# An antibody Fv against a translational machinery protein

The binder covers a surface made of a helical stretch near the target's C-terminus, a neighbouring strand and nearby loops. The target is a translational machinery protein from Betaproteobacteria, possibly a single domain of it. All structures and binding outcomes here are computed, not measured.

Target sequence: MSHYHCVVWIDHREAHVIHFKPDDAEESIIHPKSKHKAHLHHKEGVIGPGKTPPDDKYNQEVADAIKDAGEILIVGPSTAKLELFKYLQKHAPAIAARVVSVETVDHPTDGQLLKFARRHFEADDRMRPQT

Starting antibody: VH: EVQLVESGGGLIQPGGSLRLSCVVSGFIFGNSYMSWIRQAPGKGLEWVSVIKNSGSTYYADSVKGRFTISRDSSQNTLYLQMNSLRAEDTAVYYCARTGSLEGAWGQGTLVTVSS VL: DIQMTQSPSPLSASVGDRVTITCQASQDIDDYLNWYQQKPGKAPKLLIHDDFFLAAGVPSRFSGSGSGTDFTFTISSLQPEDIATYYCQQIKSIPYTFGGGTKVEIK

Predicted structure:
Amino acid sequence: MSHYHCVVWIDHREAHVIHFKPDDAEESIIHPKSKHKAHLHHKEGVIGPGKTPPDDKYNQEVADAIKDAGEILIVGPSTAKLELFKYLQKHAPAIAARVVSVETVDHPTDGQLLKFARRHFEADDRMRPQT
Amino acid sequence: EVQLVESGGGLIQPGGSLRLSCVVSGFIFGNSYMSWIRQAPGKGLEWVSVIKNSGSTYYADSVKGRFTISRDSSQNTLYLQMNSLRAEDTAVYYCARTGSLEGAWGQGTLVTVSS
Amino acid sequence: DIQMTQSPSPLSASVGDRVTITCQASQDIDDYLNWYQQKPGKAPKLLIHDDFFLAAGVPSRFSGSGSGTDFTFTISSLQPEDIATYYCQQIKSIPYTFGGGTKVEIK
């Protein structure tokens, strides 16, 4: 089933991908493959807890999940959404061109996420009813 | 890092015309959902106009037929053409990116319509 | 057109108080409602989108609730920097009307 619109909520632990129409939605969850969290190697002069480095395999799995969407909304609570968008700009510019916004959204339920996304596209005249 | 900068305000006589500009910068711009909102001195906010991604335009009844919203995507600029100005149009005019949690507003440009 | 009625206006409170501002729509707007903060001499700033989502960088002491015609904006613990005028705006249908504003002052 093909859905034109997609929203991704992403943090460093999981990405919730929802493909949707006005009256239908399909969702999936993507986790990083790596099980080991390295607090980052301590480079000279860097002390304390480091940020998780960008995970290219994780970002690529998300890219693969959204590659066929016509319009994409990326959201999340922290830096993972920006890391994903930068990854897309560098490695999948055709997908990045379909990202309409990158916004901060704290941990919503999947129902709240879908509602937010539908309204975002509706407000922009991007949502098409079944004609 | 979205920035909106209005210009073109000033003092004008009733019946005159002004064109306001709003230059927009930042990432994810090609599909601006942009609004003009005004605030008369000491008063509240009043919605004036919107241009949607589709290019469809909408206006408050108080300005319909006199004001025209438009944009030039090649210059990242939103416009408000204001004709047949009246004293009640005196306000600070804000451009705003709406329909987004990054709902940024410009600092406004003052339009004064007075004899 | 949908009229938006805010109360109270003005409002005086002490630092640390819970502040509540209400907004009433003349017709059902579901929860298509935004809240804005405007500090003196500044442009408005979006605080809450769709009566629920905090805009980027907005502290968690701000919240919105309600549906239909009756809406509540809450500051859980008023801070000195929260001196401002607060506006609701319905975003259900054009024209996207604002409430009249509530000026919040420190006592």
């Amino acid at each position: 089933m093909s859905h034109y619109h997609c929203v991704v909520w992403i943090d460093h632990r999981e990405a919730h991908v929802i493909h949707f129409k006005p009256d239908d939605a399909e969702e999936s969850i993507i986790h990083p493959k790596s099980k080991h969290k390295a607090h980052l190697h301590h480079k000279e002069g860097v002390i304390g807890p480091g940020k998780t480095p960008p995970d290219d395999k994780y970002n690529q799995e998300v890219a693969d999940a959204i590659k066929d969407a016509g319009e994409i909304l990326i959201v999340g609570p922290s830096t993972a959404k920006l890391e994903l968008f930068k990854y897309l700009q560098k490695h999948a510019p055709a997908i990045a061109a379909r990202v309409v916004s990158v916004e901060t959204v704290d941990h919503p339920t999947d129902g709240q996420l879908l509602k937010f996304a539908r309204r975002h596209f509706e407000a922009d005249d991007r949502m098409r009813p079944q004609t | 890092e979205v920035q909106l900068v209005e210009s073109g305000g000033g003092l004008i006589q009733p019946g005159g015309s002004l064109r306001l500009s709003c230059v927009v910068s930042g990432f994810i711009f090609g599909n601006s959902y942009m609004s003009w909102i005004r605030q008369a001195p000491g008063k509240g906010l009043e919605w004036v106009s919107v241009i949607k991604n589709s290019g469809s335009t909408y206006y408050a009844d108080s300005v319909k037929g006199r004001f025209t919203i438009s944009r030039d995507s090649s210059q990242n600029t939103l416009y408000l053409q204001m004709n047949s100005l009246r004293a009640e149009d005196t306000a600070v005019y804000y451009c705003a990116r709406t329909g987004s949690l990054e709902g940024a507003w410009g600092q406004g440009t003052l339009v004064t319509v007075s004899s | 057109d949908i009229q938006m009625t805010q109360s109270p206006s003005p409002l005086s409170a002490s630092v640390g108080d819970r502040v509540t501002i209400t907004c009433q729509a003349s017709q059902d707007i579901d929860d298509y409602l935004n809240w804005y903060q405007q500090k003196p001499g500044k442009a408005p700033k979006l605080l809450i989108h769709d009566d629920f989502f905090l805009a980027a960088g907005v502290p968690s002491r701000f919240s919105g609730s309600g549906s239909g015609t009756d809406f509540t904006f809450t500051i859980s613990s008023l801070q000195p920097e929260d001196i401002a005028t607060y506006y609701c705006q319905q975003i259900k249908s054009i024209p996207y009307t604002f409430g009249g504003g509530t000026k919040v002052e420190i006592k």

Numbering runs sequentially along each chain, with no antibody scheme. Each step is made on the working design, the best so far, and compared with it.

## Contacts along the helix and strand

Problem: Do heavy-chain Y33M and E102K make the binder stick better?

Solution: No, predicted binding is far worse. Heavy-chain Tyr33 rests against target Ala123 and Asp124, while Glu102 only grazes target Val102 and Glu103. The variant has no reliable pose, so its contacts are unknown. Losing the aromatic ring or reversing the charge could be responsible.

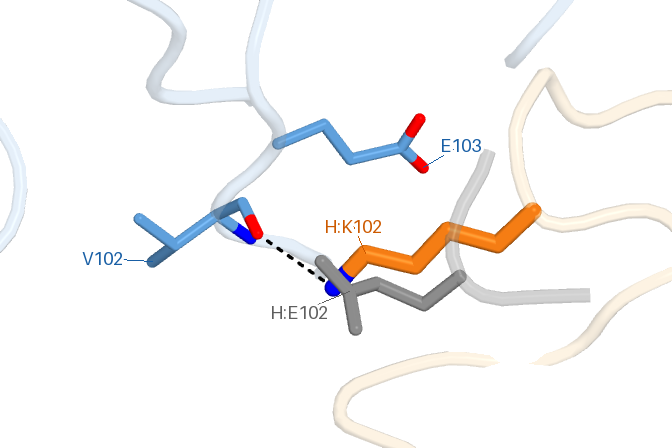
Heavy-chain E102K near target Val102 and Glu103, with the old side chain gray, the new one orange and target residues blue. In every panel, a dashed line is a polar contact in that particular model; the description keeps to bonds found in a majority of the models.

Problem: Are light-chain D30S and Y32S bad news for binding?

Solution: Yes, binding is predicted to weaken. Light-chain Asp30 forms a salt bridge with target Arg119, and Tyr32 lies against that arginine while hydrogen-bonding to target Glu122. The variant cannot be placed with confidence, but small, neutral serines plausibly leave the arginine with less charge pairing and less cover.

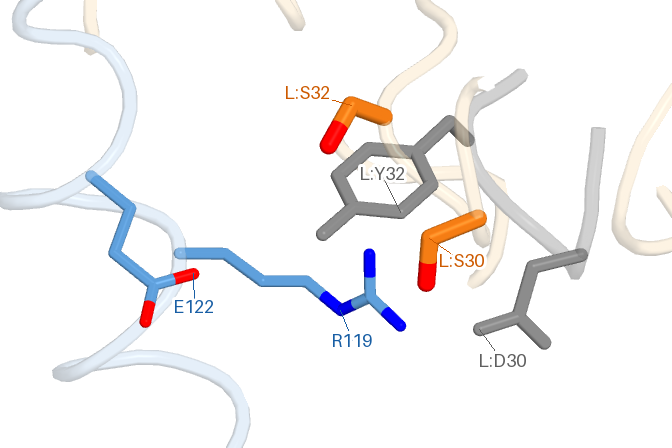
Light-chain Y32S and D30S with target Arg119 and Glu122.

Problem: What should heavy-chain G99Y and S100K do to binding strength?

Solution: Probably weaken it. In CDR-H3, the Gly99 backbone hydrogen-bonds to target His120, and Ser100 hydrogen-bonds to target Glu103. No dependable pose emerges for the variant. Lysine could in principle pair with the glutamate, but adding adjacent large side chains may disturb the loop's fit.

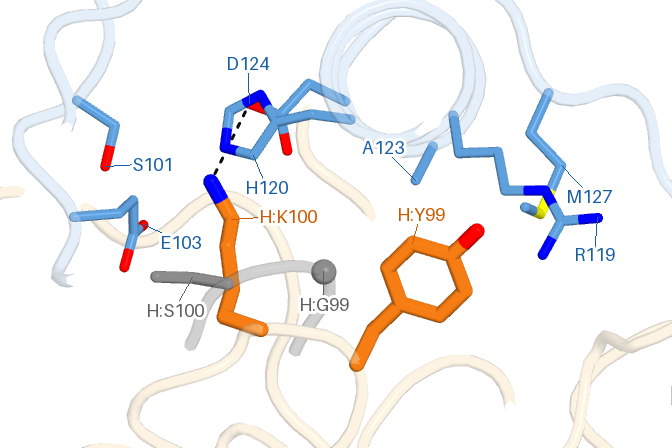
Heavy-chain S100K and G99Y among target residues including Glu103, Arg119 and His120.

Problem: Which binds more strongly, the working design or a variant with heavy-chain S54R and light-chain Y32N?

Solution: The working design, by prediction. Heavy-chain Ser54 hydrogen-bonds to target Asp125, and light-chain Tyr32 covers target Arg119. The variant's placement is uncertain, so nothing shows the new arginine reaching the aspartate. Asparagine, for its part, has no ring to lay against Arg119.

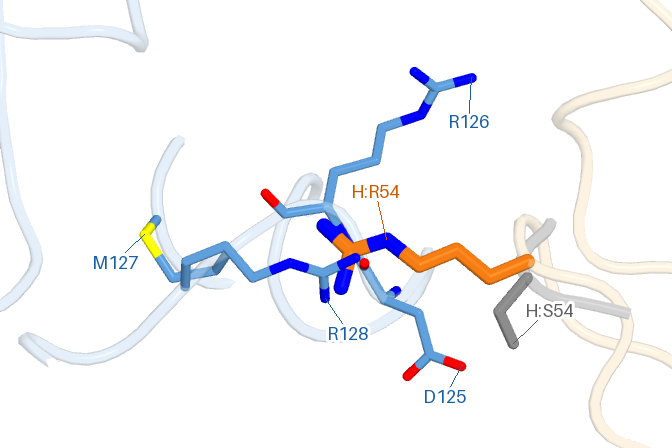
Heavy-chain S54R near target Asp125, Arg126 and Arg128, with the variant laid onto the earlier pose.

Problem: Do heavy-chain N31E and light-chain D50Q improve the hold on the target?

Solution: No, modelled binding worsens. Heavy-chain Asn31 just brushes target Arg126, whereas light-chain Asp50 makes a salt bridge with target Arg119. With no trustworthy new pose, one reading is that the swaps give up an established charge pair for a merely possible one.

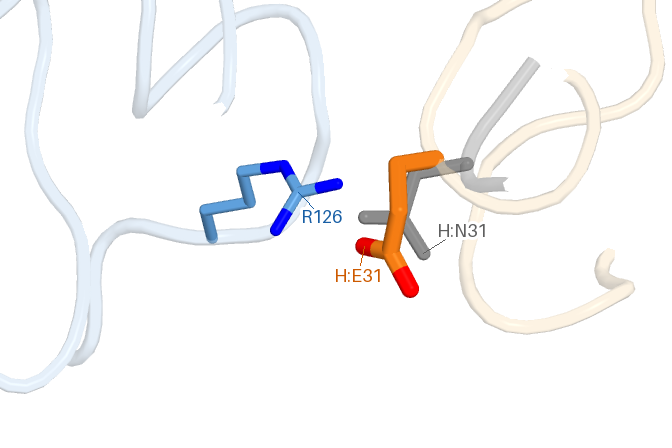
Heavy-chain N31E beside target Arg126, with the variant overlaid on the earlier pose.

Problem: Do heavy-chain S100M and light-chain Y32Q hurt binding?

Solution: Yes, they are expected to. Methionine lacks the hydroxyl that heavy-chain Ser100 offers target Glu103. Glutamine can hydrogen-bond, but cannot reproduce the flat face that light-chain Tyr32 presents to target Arg119. Either loss could matter, and the variant's pose is unresolved.

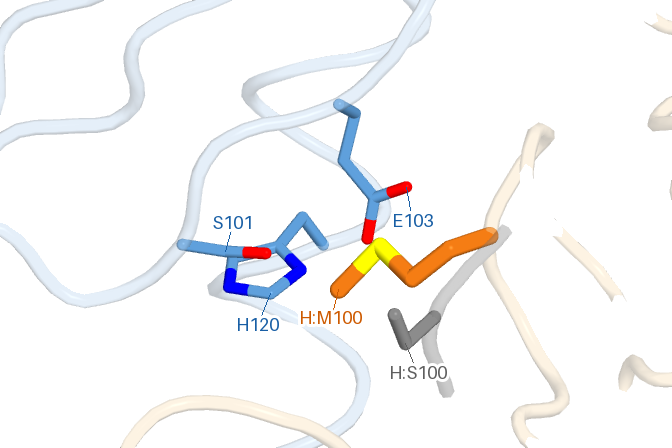
Heavy-chain S100M with target Ser101, Glu103 and His120.

Problem: What would you expect from light-chain D30E and D31Y?

Solution: Much weaker predicted binding. Both CDR-L1 aspartates form salt bridges with target Arg119, and Asp31 also pairs with target Lys115. The variant settles into no convincing pose. Glutamate keeps its charge at a longer reach, while tyrosine removes it, so this basic patch may be sensitive to both charge and spacing.

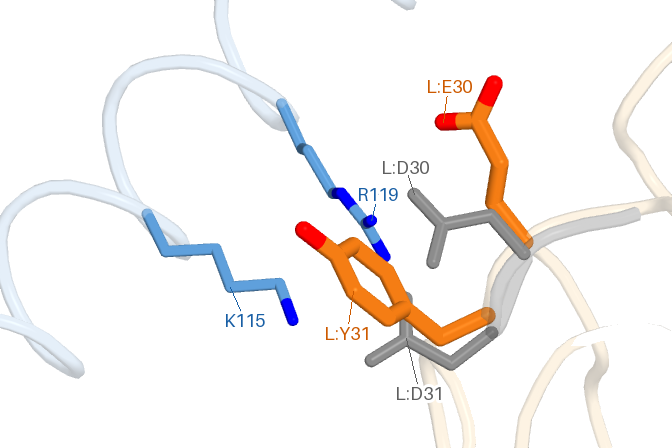
Light-chain D31Y and D30E near target Lys115 and Arg119, with the variant laid onto the earlier pose.

Problem: How does a variant with heavy-chain S54N and light-chain Y32K rank against the working design?

Solution: The working design is predicted to bind far more strongly. Asparagine might preserve the hydrogen bond from heavy-chain Ser54 to target Asp125, though no reliable pose confirms it. Lysine puts positive charge where light-chain Tyr32 meets target Arg119, inviting repulsion. Each replacement of this tyrosine loses ground, which suggests the ring matters, although it is never changed alone.

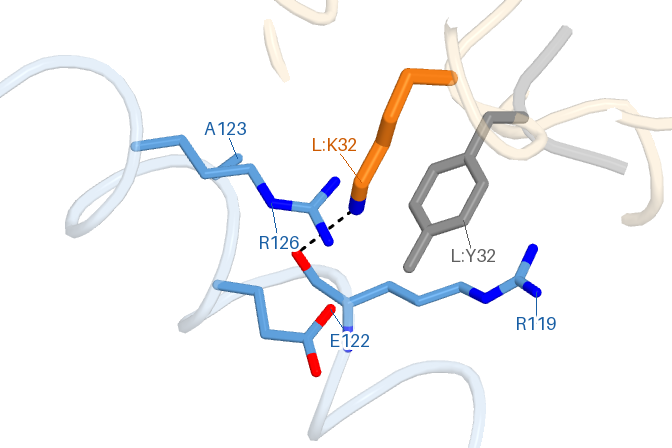
Light-chain Y32K with target Arg119, Glu122, Ala123 and Arg126.

## Around CDR-L2 and CDR-H3

Problem: Do light-chain F52N and F53M make the binder stick better?

Solution: Yes, predicted binding improves, and both swaps enter the working design. Light-chain Phe52 rests on target Gln112, and Phe53 on target Val105 and Phe116. Afterwards, Asn52 only skims target Gln112 and Lys115, while Met53 sits against target Pro108 and Gln112.

The whole pose shifts. Heavy-chain Arg97 gains a salt bridge with target Glu103, and heavy-chain Leu101 and Glu102 reach target Val105 and Thr104, respectively. Heavy-chain Tyr33 leaves target Ala123. Shedding the rigid rings may let CDR-H3 settle closer to the strand.

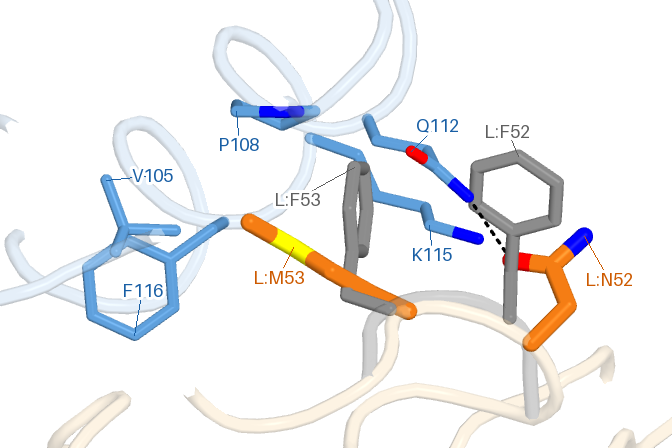
Light-chain F53M and F52N near target Val105, Pro108, Gln112 and Phe116, with the old binder laid onto the new pose.

Problem: Are heavy-chain L101D and light-chain A56W bad news?

Solution: Yes, predicted binding falls sharply. Heavy-chain Leu101 nestles against target Val105 and Phe116, with its backbone hydrogen-bonded to target Glu103. Light-chain Ala56 touches target Thr104. No credible pose remains. Aspartate would bring charge into a greasy patch beside a glutamate, and tryptophan may not fit the alanine's space.

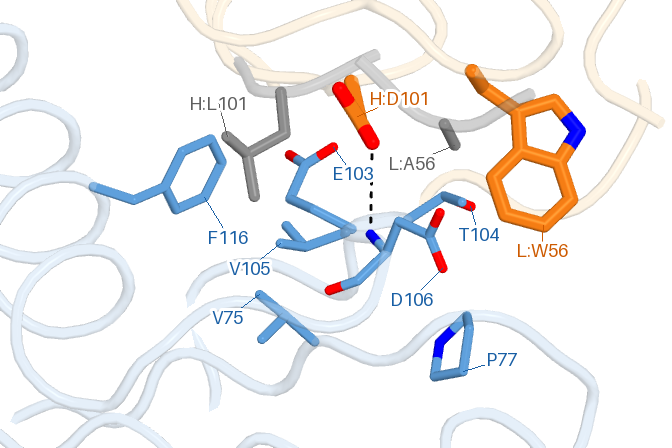
Heavy-chain L101D and light-chain A56W among target residues including Glu103, Thr104, Val105 and Phe116.

Problem: What are heavy-chain R97V and light-chain K92L likely to do?

Solution: Probably weaken binding a great deal. Heavy-chain Arg97 hydrogen-bonds to target Ser101 and pairs with target Glu103, and a valine side chain can do neither. Light-chain Lys92 has no steady target contact. The arginine is therefore the likelier cause, though the swaps come together and the variant's pose is uncertain.

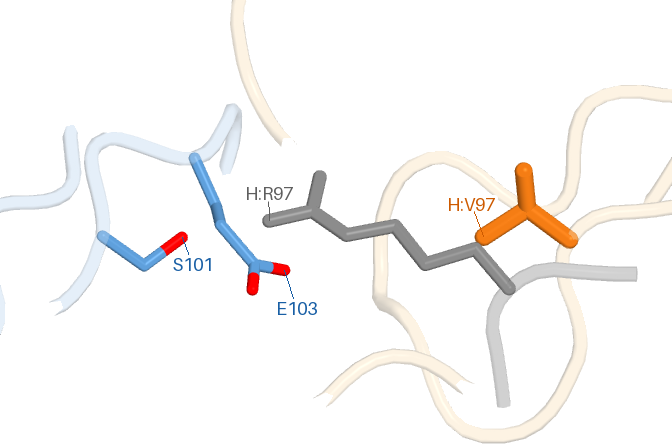
Heavy-chain R97V with target Ser101 and Glu103.

## CDR-H2 and the other charged contacts

Problem: Which binds more strongly, the working design or a variant with heavy-chain N53R and E102D?

Solution: The variant appears stronger in the model and becomes the working design. Heavy-chain Asn53 has no steady contact in the shifted pose, but Arg53 forms salt bridges with target Glu71 and Asp124. Heavy-chain Glu102 lies against target Glu103 and hydrogen-bonds to target Thr104, contacts that the shorter Asp102 gives up. Light-chain Met53 also slips off target Gln112. The new charge pairs plausibly outweigh these losses.

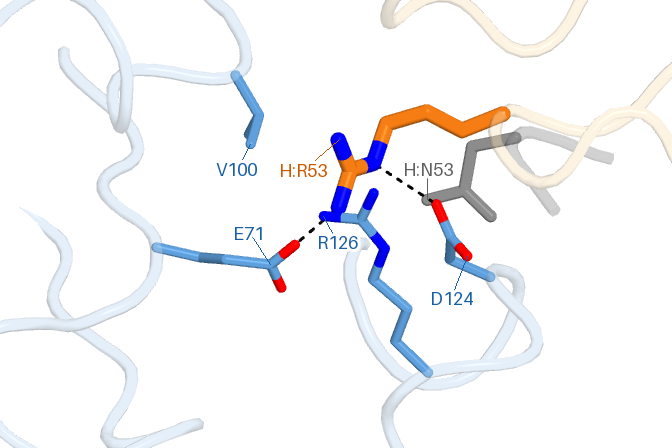
Heavy-chain N53R with target Glu71, Val100, Asp124 and Arg126.

Problem: Do light-chain D31E and A56G tighten binding?

Solution: No, computed binding is far worse. Light-chain Asp31 pairs with target Lys115 and Arg119, and Ala56 rests on target Thr104. The variant has no dependable pose to explain such a large effect from modest swaps. Glutamate may misplace the charge, and glycine removes a methyl group and may loosen the loop.

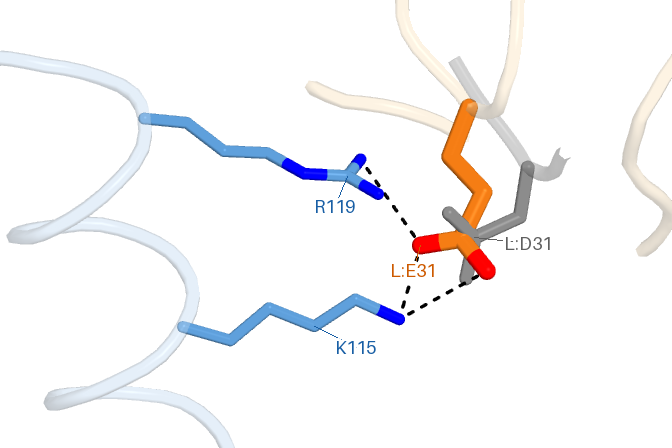
Light-chain D31E with target Lys115 and Arg119.

Problem: Do heavy-chain K52T and G99L spell trouble for binding?

Solution: No, predicted binding improves greatly, and the working design takes both. Heavy-chain Lys52 pairs with target Asp125 and hydrogen-bonds to the target Ala123 backbone. Thr52 instead hydrogen-bonds to target Asp124 and fits against it and Met127. Heavy-chain Leu99 keeps glycine's backbone bond to target His120, so this position can accept a larger side chain.

Heavy-chain Tyr33 now reaches target Met127, and heavy-chain Leu101 adds packing on target Val75 and Glu103. Light-chain Tyr32 loses its bond to target Glu122, and light-chain Asp50 its packing on target Arg119. A snugger heavy-chain fit may explain the gain, but neither swap is tested alone.

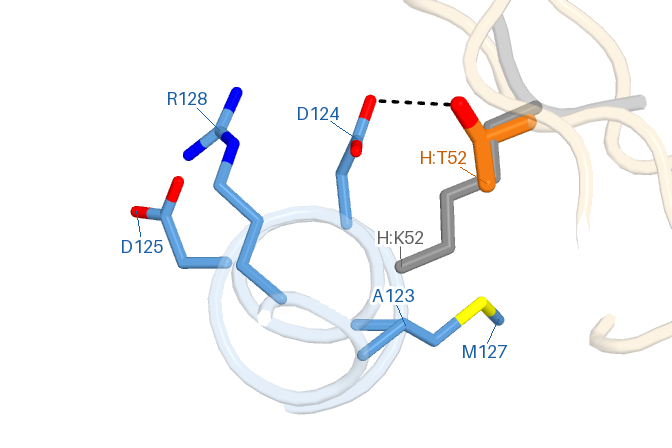
Heavy-chain K52T near target Ala123, Asp124, Asp125 and Met127.

## Across the heavy-chain loops

Problem: What would you expect heavy-chain Y58H and L101P to do?

Solution: Probably weaken binding. Heavy-chain His58 touches target Met127 just as tyrosine does. Pro101 keeps much of leucine's packing but loses target Val75 and, lacking an amide hydrogen, the backbone bond to target Glu103.

Heavy-chain Ser100 and Asp102 pick up bonds to that glutamate, and heavy-chain Arg53 bonds to the target Phe121 backbone. However, heavy-chain Arg97 lets go of target Ser101 and Glu103, and light-chain Asp50 loses its backbone bond to target Lys115. Proline may be reshaping CDR-H3 unfavorably.

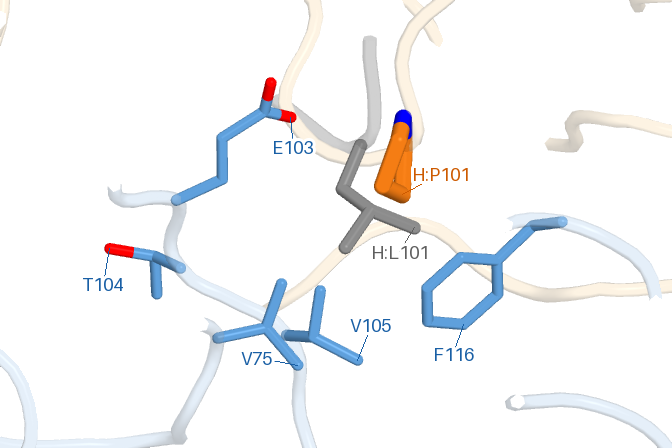
Heavy-chain L101P with target Val75, Glu103, Val105 and Phe116.

Problem: How does a variant with heavy-chain I28D and R53T compare with the working design?

Solution: The working design is predicted to be far stronger. Heavy-chain Ile28 now lies on target Val99, Val100 and Ser101, whereas Asp28 hardly reaches Val100. Heavy-chain Arg53 pairs with target Glu71 and leans on target Phe121, but Thr53 holds no steady contact.

Light-chain Asp50 regains packing on target Arg119, while heavy-chain Ser54 and Leu99 lose backbone bonds to target Asp124 and His120. Losing both nonpolar packing and a charge pair seems to loosen the neighbouring contacts.

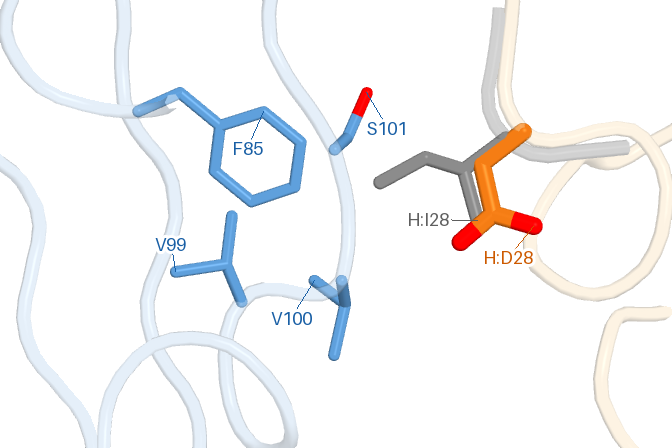
Heavy-chain I28D with target Phe85, Val99, Val100 and Ser101.

Problem: Do heavy-chain R53N and L99G make the binder stick better?

Solution: No, restoring these starting residues makes predicted binding far worse. Heavy-chain Asn53 loses arginine's hold on target Glu71 and Phe121. Heavy-chain Gly99 only grazes target Phe116 and His120, without the backbone bond.

Heavy-chain Tyr33 also leaves target His120, and heavy-chain Ser54 loses its backbone bond to target Asp124, although light-chain Asp50 again packs against target Arg119. Since glycine makes the His120 bond in earlier designs, leucine may help by steadying the loop in this setting.

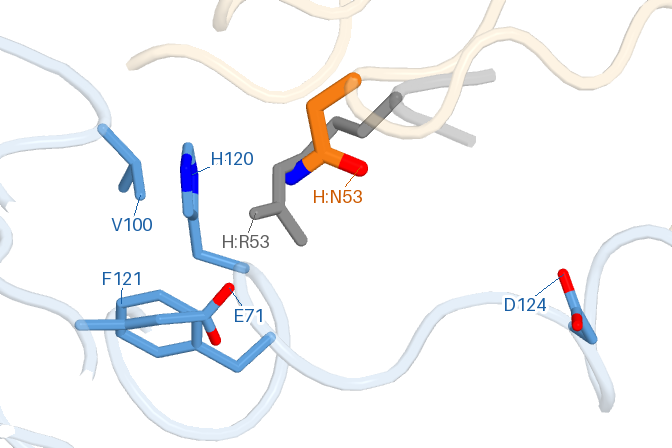
Heavy-chain R53N with target Glu71, His120, Phe121 and Asp124.

## The whole interface

The best design comes from step 14. It carries heavy-chain K52T, N53R, G99L and E102D with light-chain F52N and F53M. It has a confidently modelled interface and is predicted to bind far better than the starting antibody.

Final antibody: VH: EVQLVESGGGLIQPGGSLRLSCVVSGFIFGNSYMSWIRQAPGKGLEWVSVITRSGSTYYADSVKGRFTISRDSSQNTLYLQMNSLRAEDTAVYYCARTLSLDGAWGQGTLVTVSS VL: DIQMTQSPSPLSASVGDRVTITCQASQDIDDYLNWYQQKPGKAPKLLIHDDNMLAAGVPSRFSGSGSGTDFTFTISSLQPEDIATYYCQQIKSIPYTFGGGTKVEIK

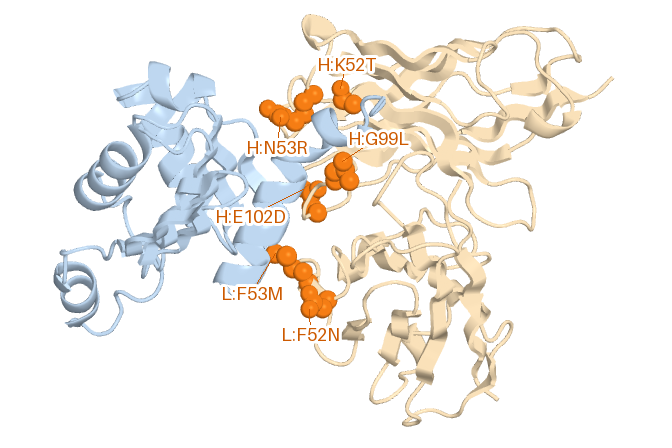
The final complex, with the target pale blue, the binder pale orange and side chains that differ from the start as orange spheres.

Because the swaps come in pairs, single-position preferences are inferences. The predictions favor matching charges: light-chain Asp31 and Asp50 at the target's basic Lys115 and Arg119 patch, with light-chain Tyr32 covering the arginine, and heavy-chain Arg53 and Arg97 at target Glu71 and Glu103.

They also favor nonpolar side chains on the target's greasy spots. Heavy-chain Leu101 meets target Val75, Val105 and Phe116, and heavy-chain Ile28 meets target Val99 and Val100. Heavy-chain Tyr33 and the compact Thr52 fit against target Asp124 and Met127, while heavy-chain Leu99 holds target His120 through its backbone. At light-chain positions 52 and 53, asparagine and methionine together are preferred to phenylalanines.

The predictions argue against charge at heavy-chain 28 or 101, proline at heavy-chain 101, and removing either heavy-chain arginine. They also discourage replacing light-chain Tyr32, lengthening or neutralizing the light-chain aspartates, and making light-chain Ala56 much larger or smaller.